Designing an antibody Fv against TnpV

The target is the TnpV protein from Pseudomonadaceae, possibly a single domain of it: MSLNSEMHEVYLSMPMEAGLMPELKGLPFWARMTHEIMMAEDPAKITVLAKAGKLERFLKQKQEALSVQARKMEREWRKLNPLEADADYLRRSIWMNHGKQAVREQLISELAKSFKTPTEH

The starting design is an antibody Fv: VH: QVQLQQSGPELVRPGVSVKISCKGSGYTFTSYNMHWVKQSHAESLEWIGVINPKNGETNYNQKFKDKATMTVDISSSTAYLELARLTSEDSAIYYCARFILFRNKLDYWGQGTLVTVSS VL: DIVMTQTPKFLLVSAGDKVTITCKASQSIDLRLTWYQQKPGQSPKLLIYYASKRYTGVPDRFTGSGYGTDFTFTISTVQAEDLAVYFCQQGYQFPVTFGGGTKVEIK

The two are predicted to dock like this:
Amino acid sequence: MSLNSEMHEVYLSMPMEAGLMPELKGLPFWARMTHEIMMAEDPAKITVLAKAGKLERFLKQKQEALSVQARKMEREWRKLNPLEADADYLRRSIWMNHGKQAVREQLISELAKSFKTPTEH
Amino acid sequence: QVQLQQSGPELVRPGVSVKISCKGSGYTFTSYNMHWVKQSHAESLEWIGVINPKNGETNYNQKFKDKATMTVDISSSTAYLELARLTSEDSAIYYCARFILFRNKLDYWGQGTLVTVSS
Amino acid sequence: DIVMTQTPKFLLVSAGDKVTITCKASQSIDLRLTWYQQKPGQSPKLLIYYASKRYTGVPDRFTGSGYGTDFTFTISTVQAEDLAVYFCQQGYQFPVTFGGGTKVEIK
């Protein structure tokens, strides 16, 4: 199933009731987040990309770029928030998850800003 | 200017039905879905359902499927919620609210209609 | 149904305090989390949608964050007019569901 063909028809029927679109469930994390943020900030761009047959490629490129950036930021977070040397497995797991979550929240915010038009104030 | 004006308070006996109105103004009525929400007390909001005024299509919360009927009258830009076979558990404030697709939000709410079922 | 667990249920604070309210979804809802404010005797009013985006006219002291299952709403410096019940809401799938509410009172 191609995101471009079916998503193009869904986007043409705007406004749409909020709901679960099956194609979104199969996307990896950053592709899903990029799609959600575009729906919130610039839904017309999704329609343009889908109509041009480029939506899947765009989301895949964002997934790759943001995954690389997230891993880099997680390494930096761990340097700034070091784990004690005698931590057990559970404590290490919690620590890793805290870093992952903090980085994801920061990147989601930055990604949202990248789709906004400049404020006119 | 978007407004959702609801009908006034209802005081009714158990077993009767009530029909609440919600008149939308300041926007194209058929372009936005209308939601209904029940508030039993200050900390309890329950979604009843949604109606598409363009075609009359509905989606009900299963909890309310045998209690509530949503309809619209396009010519008067008015949505209706009918509550059947009322009991004391139906006493609540009922809101209509307009939905903006893809933004996951109810951005304009009616003032609420108090329904009191007293024996 | 997606269960929205909202904590705490009640907060008594002083003006100027920071208020933090959390909302946990029983399954991932990505970013489809909305926050409402309901002042005494009023209808709910939209504050935050898509987890973190402030609605038009909402003061900067109101912020939202989170994704997936864990969401946070914060009032950085609470003011007397912020006395209200706050609700989270998911719009990921039908039926639409709300958190149980957080009553915020000001000393």
């Amino acid at each position: 199933m191609s995101l471009n063909s079916e998503m193009h028809e869904v986007y043409l029927s705007m406004p749409m009731e909020a709901g679960l679109m099956p194609e979104l469930k199969g996307l990896p994390f950053w592709a899903r987040m990029t799609h959600e943020i575009m729906m919130a900030e610039d839904p017309a761009k999704i329609t343009v990309l889908a109509k041009a047959g480029k939506l899947e490629r765009f989301l895949k490129q964002k997934q790759e770029a943001l995954s690389v950036q997230a891993r880099k930021m997680e390494r930096e977070w761990r340097k700034l928030n070091p784990l004690e040397a005698d931590a057990d497995y559970l404590r290490r797991s919690i620590w890793m998850n805290h870093g992952k979550q903090a980085v994801r929240e920061q990147l989601i915010s930055e990604l949202a800003k990248s789709f906004k038009t400049p404020t006119e104030h | 200017q978007v407004q959702l004006q609801q009908s006034g308070p209802e005081l009714v006996r158990p077993g009767v039905s009530v029909k609440i109105s919600c008149k939308g103004s300041g926007y194209t009525f058929t372009s936005y879905n209308m939601h209904w929400v029940k508030q039993s007390h200050a900390e309890s909001l329950e979604w009843i359902g949604v109606i598409n005024p363009k075609n009359g299509e509905t989606n009900y919360n299963q909890k309310f499927k045998d209690k509530a009927t949503m309809t619209v009258d396009i010519s008067s830009s008015t949505a209706y919620l009918e509550l059947a076979r009322l009991t004391s558990e139906d006493s609540a404030i009922y809101y209509c609210a307009r939905f903006i697709l893809f933004r996951n939000k109810l951005d304009y709410w009616g003032q609420g209609t108090l329904v009191t079922v007293s024996s | 149904d997606i269960v929205m667990t909202q904590t705490p249920k009640f907060l008594l604070v002083s003006a100027g305090d920071k208020v933090t309210i959390t909302c946990k979804a029983s399954q991932s809802i990505d970013l489809r989390l909305t926050w409402y404010q309901q002042k005494p005797g009023q209808s709910p009013k939209l504050l935050i949608y898509y987890a973190s985006k402030r609605y038009t006219g909402v003061p900067d002291r109101f912020t939202g964050s989170g994704y997936g299952t864990d969401f946070t709403f914060t009032i950085s410096t609470v003011q007397a007019e912020d006395l209200a019940v706050y609700f989270c809401q998911q719009g990921y799938q039908f039926p639409v569901t709300f958190g149980g509410g957080t009553k915020v009172e000001i000393k």

Numbering is sequential along each chain. Binder residues carry the prefix VH or VL, and unprefixed residues belong to the target. The site includes a loop, M14 to L20, and a neighbouring helical surface that mixes hydrophobic residues (M33, I37, M39, I108) with charged ones (R32, E36, E41). Initially VH reaches the loop and the area around M39, while VL covers most of the helical surface. All structures and binding effects here are computed, and none is measured.

1. What VH F99N + VH L101V produces is essentially unaltered predicted binding. In CDR-H3, VH F99 only grazes E17, and VH L101 brushes P15 through A18. Neither smaller replacement holds a steady contact, while VH E57 gains packing on M16. The lost contacts seem marginal, and the starting sequence remains the working design.

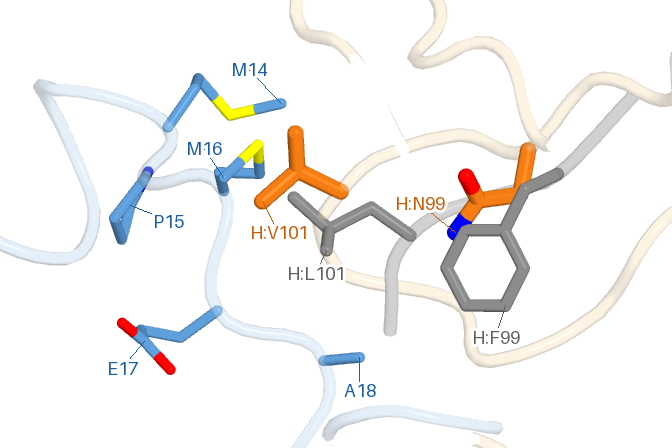
VH F99N + VH L101V beside target M14 to A18, with old side chains gray, new ones orange and target residues blue. The close-ups each come from a single predicted structure, whose polar contacts are dashed; the text follows the consensus of the predictions, so the two can differ.

2. With VL D30G + VL L31I, the modelled complex seems far more loosely bound. In CDR-L1, VL D30 forms a salt bridge with R32 and lies against M33, while VL L31 packs on M33, I37 and I108. The variant has no reliable placement. Losing the aspartate, reshaping the hydrophobic side chain, or both could be responsible.

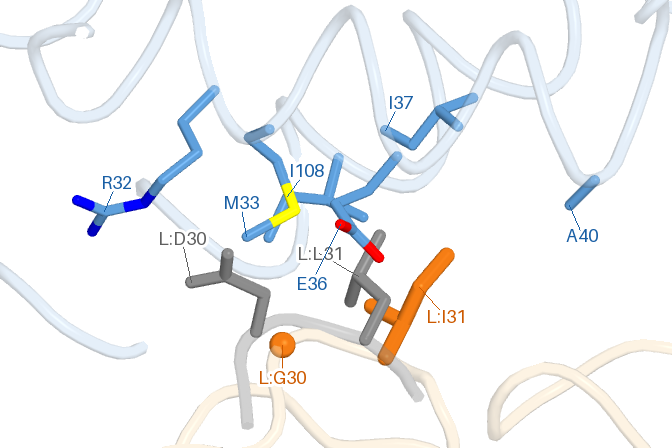
VL D30G + VL L31I with target R32, M33, E36, I37 and I108.

3. In this model, VL L31Q + VL Y92I appears to leave the binder much worse at binding the target. Glutamine brings a polar amide to a hydrophobic patch, and isoleucine replaces the CDR-L3 ring that rests on L20. No dependable binding geometry emerges, so these explanations rest on the old contacts.

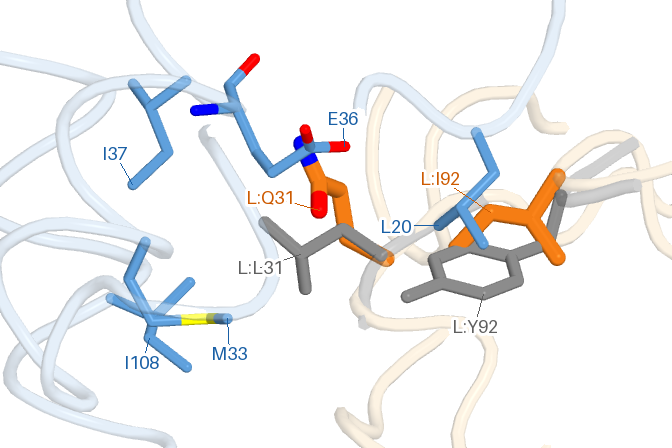
VL L31Q + VL Y92I laid onto the earlier pose, with target L20, M33, I37 and I108.

4. Variant VL L31D + VL Y50S behaves computationally as a severely compromised binder. Its position on the target is uncertain. A carboxylate would be costly to bury against M33 and I37, and serine in CDR-L2 offers little of the surface that VL Y50 lays over E36 and A40.

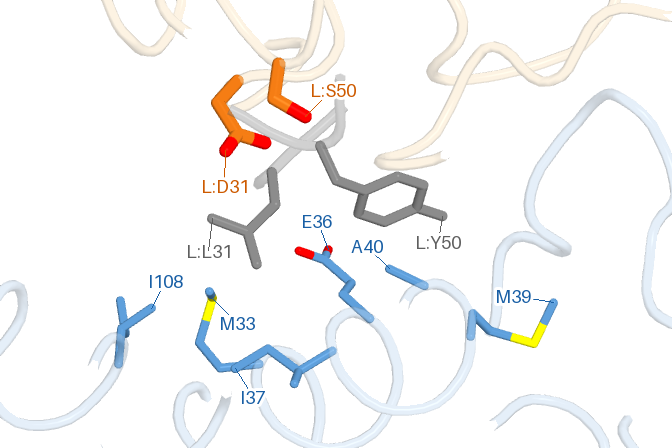
VL L31D + VL Y50S with target M33, E36, I37 and A40.

5. Per the model, VL L31F + VL R32N probably impairs recognition of the target greatly. Again the binder cannot be placed with confidence. Phenylalanine is hydrophobic but bulkier than leucine, and asparagine cannot reproduce the salt bridge from VL R32 to E36. Every replacement of VL L31 so far accompanies a large loss, suggesting a close fit for leucine, although each comes with a second substitution.

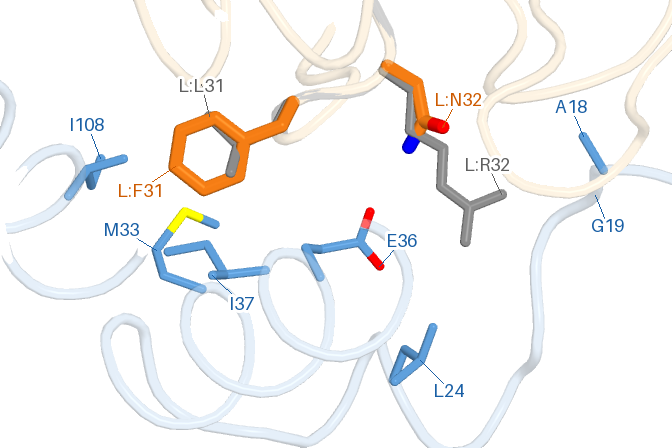
VL L31F + VL R32N laid onto the earlier pose, with target M33, E36, I37 and I108.

6. If VH F102L + VL S52L is made, the binder is expected to bind the target far better. VH F102 in CDR-H3 packs on M14, M16 and M39, whereas leucine packs on Y11, M14 and M39. In CDR-L2, VL S52 has no steady contact, and its replacement just reaches I108. Both leucines suit hydrophobic surroundings, but these modest changes do not fully explain so large a gain, and neither can take sole credit. This becomes the working design.

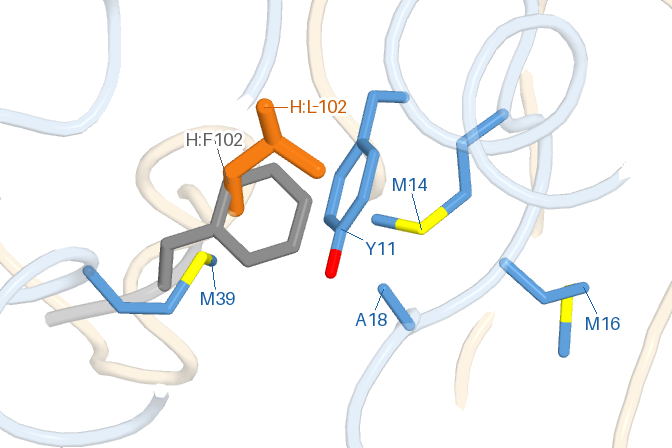
VH F102L with target Y11, M14, M16 and M39.

7. What VH L102F + VL D30G produces is much weaker predicted binding. It restores the CDR-H3 phenylalanine and removes the salt bridge to R32, leaving no trustworthy pose. Glycine at VL 30 also appears in variant 2, so this result cannot establish the value of VH L102.

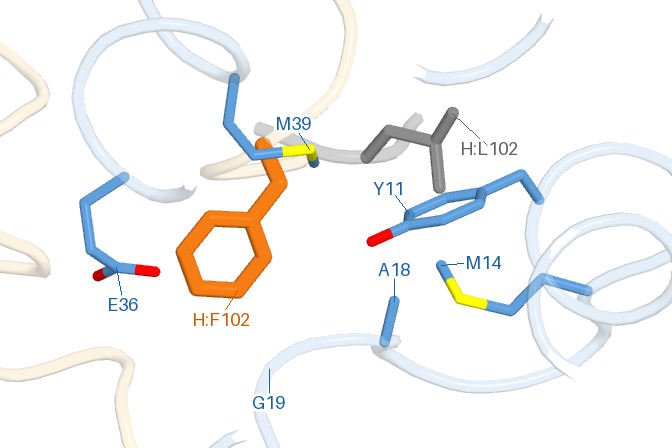
VH L102F laid onto the earlier pose, with target Y11, M14 and M39.

8. With VH N33E + VL R32Q, the modelled complex seems more loosely bound. VH N33 in CDR-H1 lightly touches P15 and E17, and glutamate merely grazes M16. The binder shifts, and VL Q32 packs on G19 and E36, with a hydrogen bond replacing the salt bridge to E36. VL G91 gains a backbone hydrogen bond to G19. Both substitutions make the binder more negative near target glutamates, which plausibly outweighs that gain.

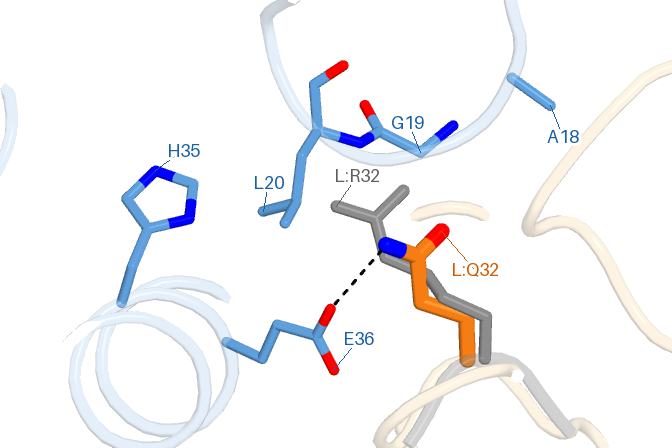
VL R32Q with target G19 and E36.

9. In this model, VL D30W + VL Y49E appears to leave the binder about as good at binding the target. Tryptophan gives up the salt bridge to R32 but spreads over F29, R32, M33 and E36, and it removes a negative charge close to E36. Framework residue VL 49 loses a faint contact with A40. In the shifted pose, VL R32 and VL Y50 stop packing on E36, while contacts form with M16, M33 and the A40 backbone. Broad packing may compensate for the missing ion pair. The working design stays unchanged.

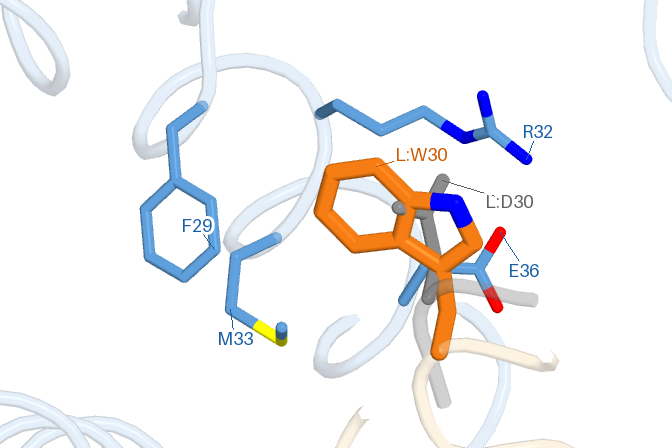
VL D30W with target F29, R32, M33 and E36.

10. Variant VH N33Y + VL D30T behaves computationally as a badly compromised binder. The model finds no convincing arrangement. Threonine has neither aspartate's charge nor tryptophan's breadth, and tyrosine may crowd the loop near P15 and E17.

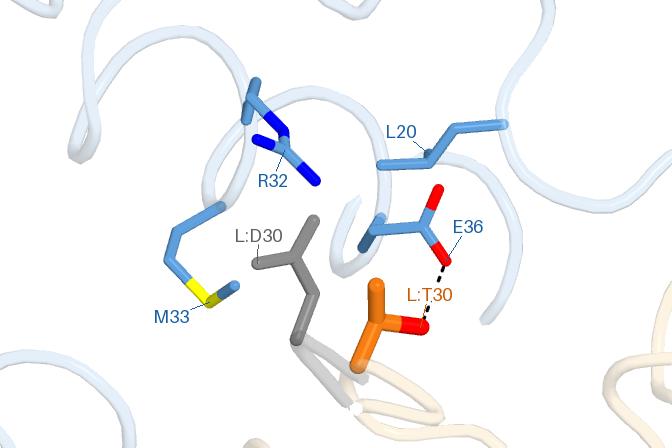
VL D30T with target R32, M33 and E36.

11. Per the model, VL D30V + VL L52M probably impairs recognition of the target. Valine packs on R32, M33 and E36 but cannot form the salt bridge. Methionine trades a light touch on I108 for one on A112. The pose moves, adding VH H35 against M16 and VL Y67 against M33. A small neutral side chain at VL 30 again seems a poor exchange for the charge.

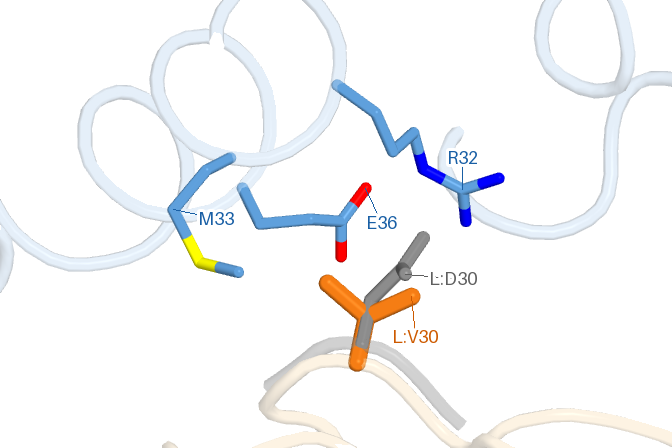
VL D30V with target R32, M33 and E36.

12. If VH L101F + VL Y50N is made, the binder is expected to bind about equally well. Where VH L101 skims M14, phenylalanine packs on P15. VL Y50 covers E36, M39 and A40, while asparagine keeps A40 and hydrogen-bonds to the E36 backbone. The binder repositions and gains VH packing on M14 and M16, perhaps offsetting the lost tyrosine ring. Neither substitution is kept.

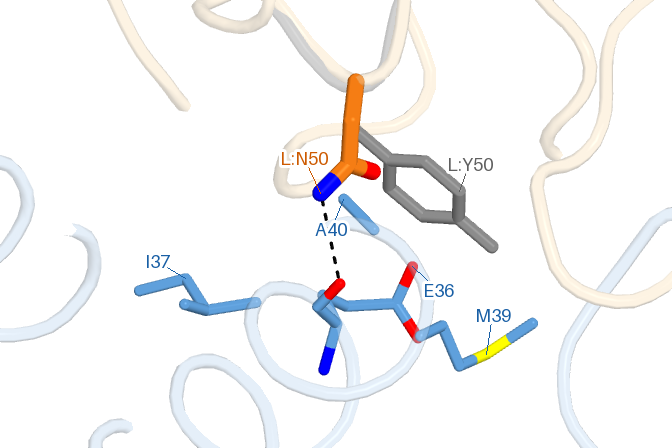
VL Y50N with target E36, M39 and A40.

13. What VH L102G + VL Y49G produces is roughly unaltered predicted binding. The leucine's packing on Y11, M14 and M39 disappears, as does the tyrosine's slight contact with A40. The pose adjusts, and VH L101 settles on P15. The contacts do not readily explain this tolerance, but VH L102 is apparently dispensable in this combination. The working design is retained.

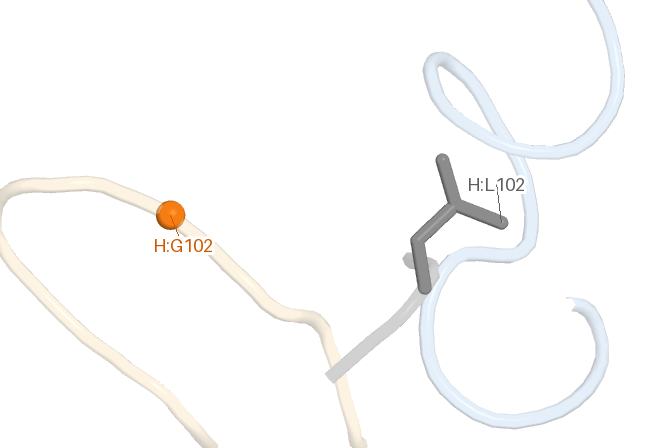
VH L102G, with the old binder laid onto the new pose and no target residue near enough to draw.

14. With VL F94S + VL V96L, the modelled complex seems more tightly bound. In CDR-L3, VL F94 packs on M16 and E17, whereas serine only brushes M16, E17 and A18. VL V96 has no steady contact, and leucine just reaches A18. As the pose shifts, VH N33 packs on M14, and VH V50 and VH N52 pack on M16. Removing the ring may let the loop settle against VH, though the two substitutions are not tested separately. Both enter the working design.

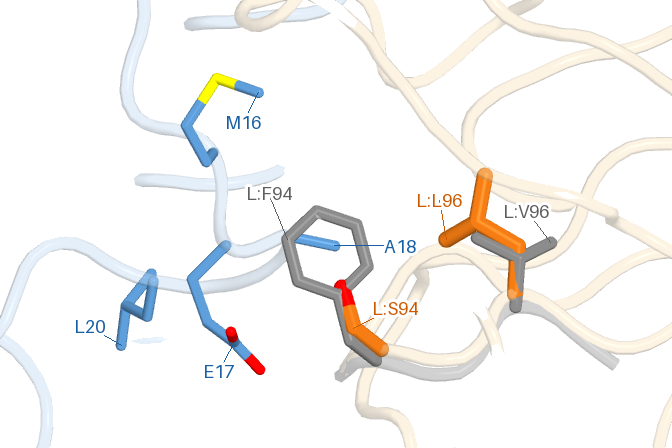
VL F94S + VL V96L with target M16, E17, A18 and L20.

15. In this model, VH N59Y + VH R103S appears to leave the binder worse at binding the target. VH N59 in CDR-H2 hydrogen-bonds to the M16 backbone, and tyrosine offers only packing there. VH R103 hydrogen-bonds to the M39 backbone and packs on P43, while serine scarcely reaches M39. VH L102 takes up contact with P43, which apparently does not repay the lost hydrogen bonds.

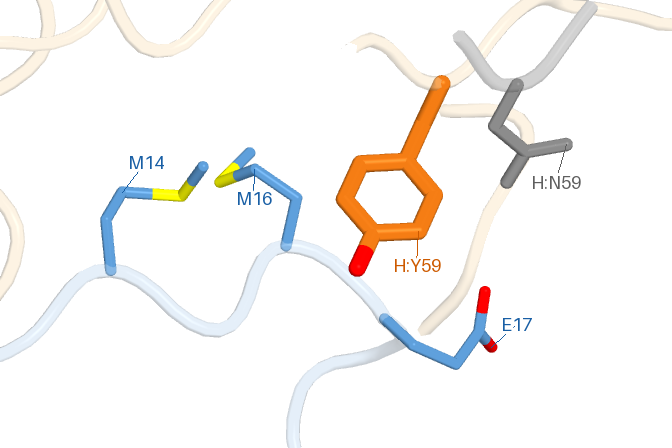
VH N59Y with target M14, M16 and E17.

16. Variant VH L102P + VH R103S behaves computationally as a compromised binder. Proline keeps M39 and exchanges Y11 for P43, while serine makes no steady contact. VL Y92 gains packing on L20, but VH N59 loses its bond to M16. The same two backbone hydrogen bonds vanish as in variant 15, suggesting that they matter.

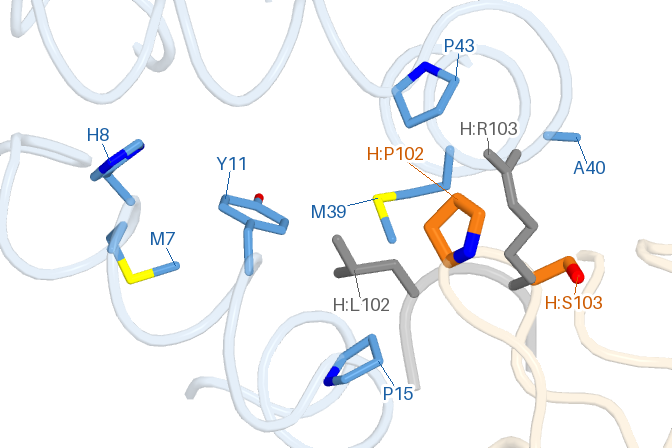
VH L102P + VH R103S with target Y11, M39 and P43.

The best design overall is variant 14, which carries VH F102L + VL S52L + VL F94S + VL V96L. It has a confidently modelled interface and is predicted to bind far better than the start: VH: QVQLQQSGPELVRPGVSVKISCKGSGYTFTSYNMHWVKQSHAESLEWIGVINPKNGETNYNQKFKDKATMTVDISSSTAYLELARLTSEDSAIYYCARFILLRNKLDYWGQGTLVTVSS VL: DIVMTQTPKFLLVSAGDKVTITCKASQSIDLRLTWYQQKPGQSPKLLIYYALKRYTGVPDRFTGSGYGTDFTFTISTVQAEDLAVYFCQQGYQSPLTFGGGTKVEIK

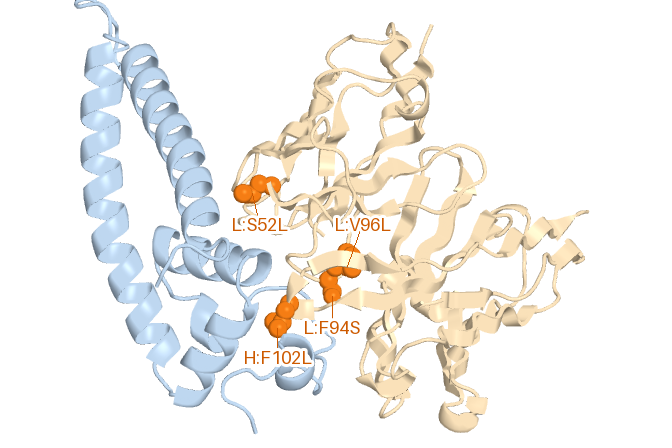
The final complex, with the target pale blue, the binder pale orange and side chains that differ from the start as orange spheres.

Because the substitutions come in pairs, preferences at individual positions remain inferences. On the helical surface, the predictions favor leucine at VL 31 against M33 and I37, arginine at VL 32 opposite E36, and aspartate at VL 30 opposite R32, with tryptophan a possible alternative. VL Y50 covers M39 and A40, though asparagine can be tolerated there. VL K53 pairs with E41, and framework VL Y67 lies across F29 and the Q101 to I108 helix, but neither is varied.

Around the loop and M39, the predictions favor side chains that hydrogen-bond to the target backbone: asparagine at VH 33 and VH 59, and arginine at VH 103. They also favor leucines at VH 102 and VL 52 taken together, and a small serine at VL 94 paired with leucine at VL 96, alongside VH packing on M16. They argue against replacing VL L31, placing small neutral residues at VL 30, removing the positive charge facing E36, or shortening VH R103.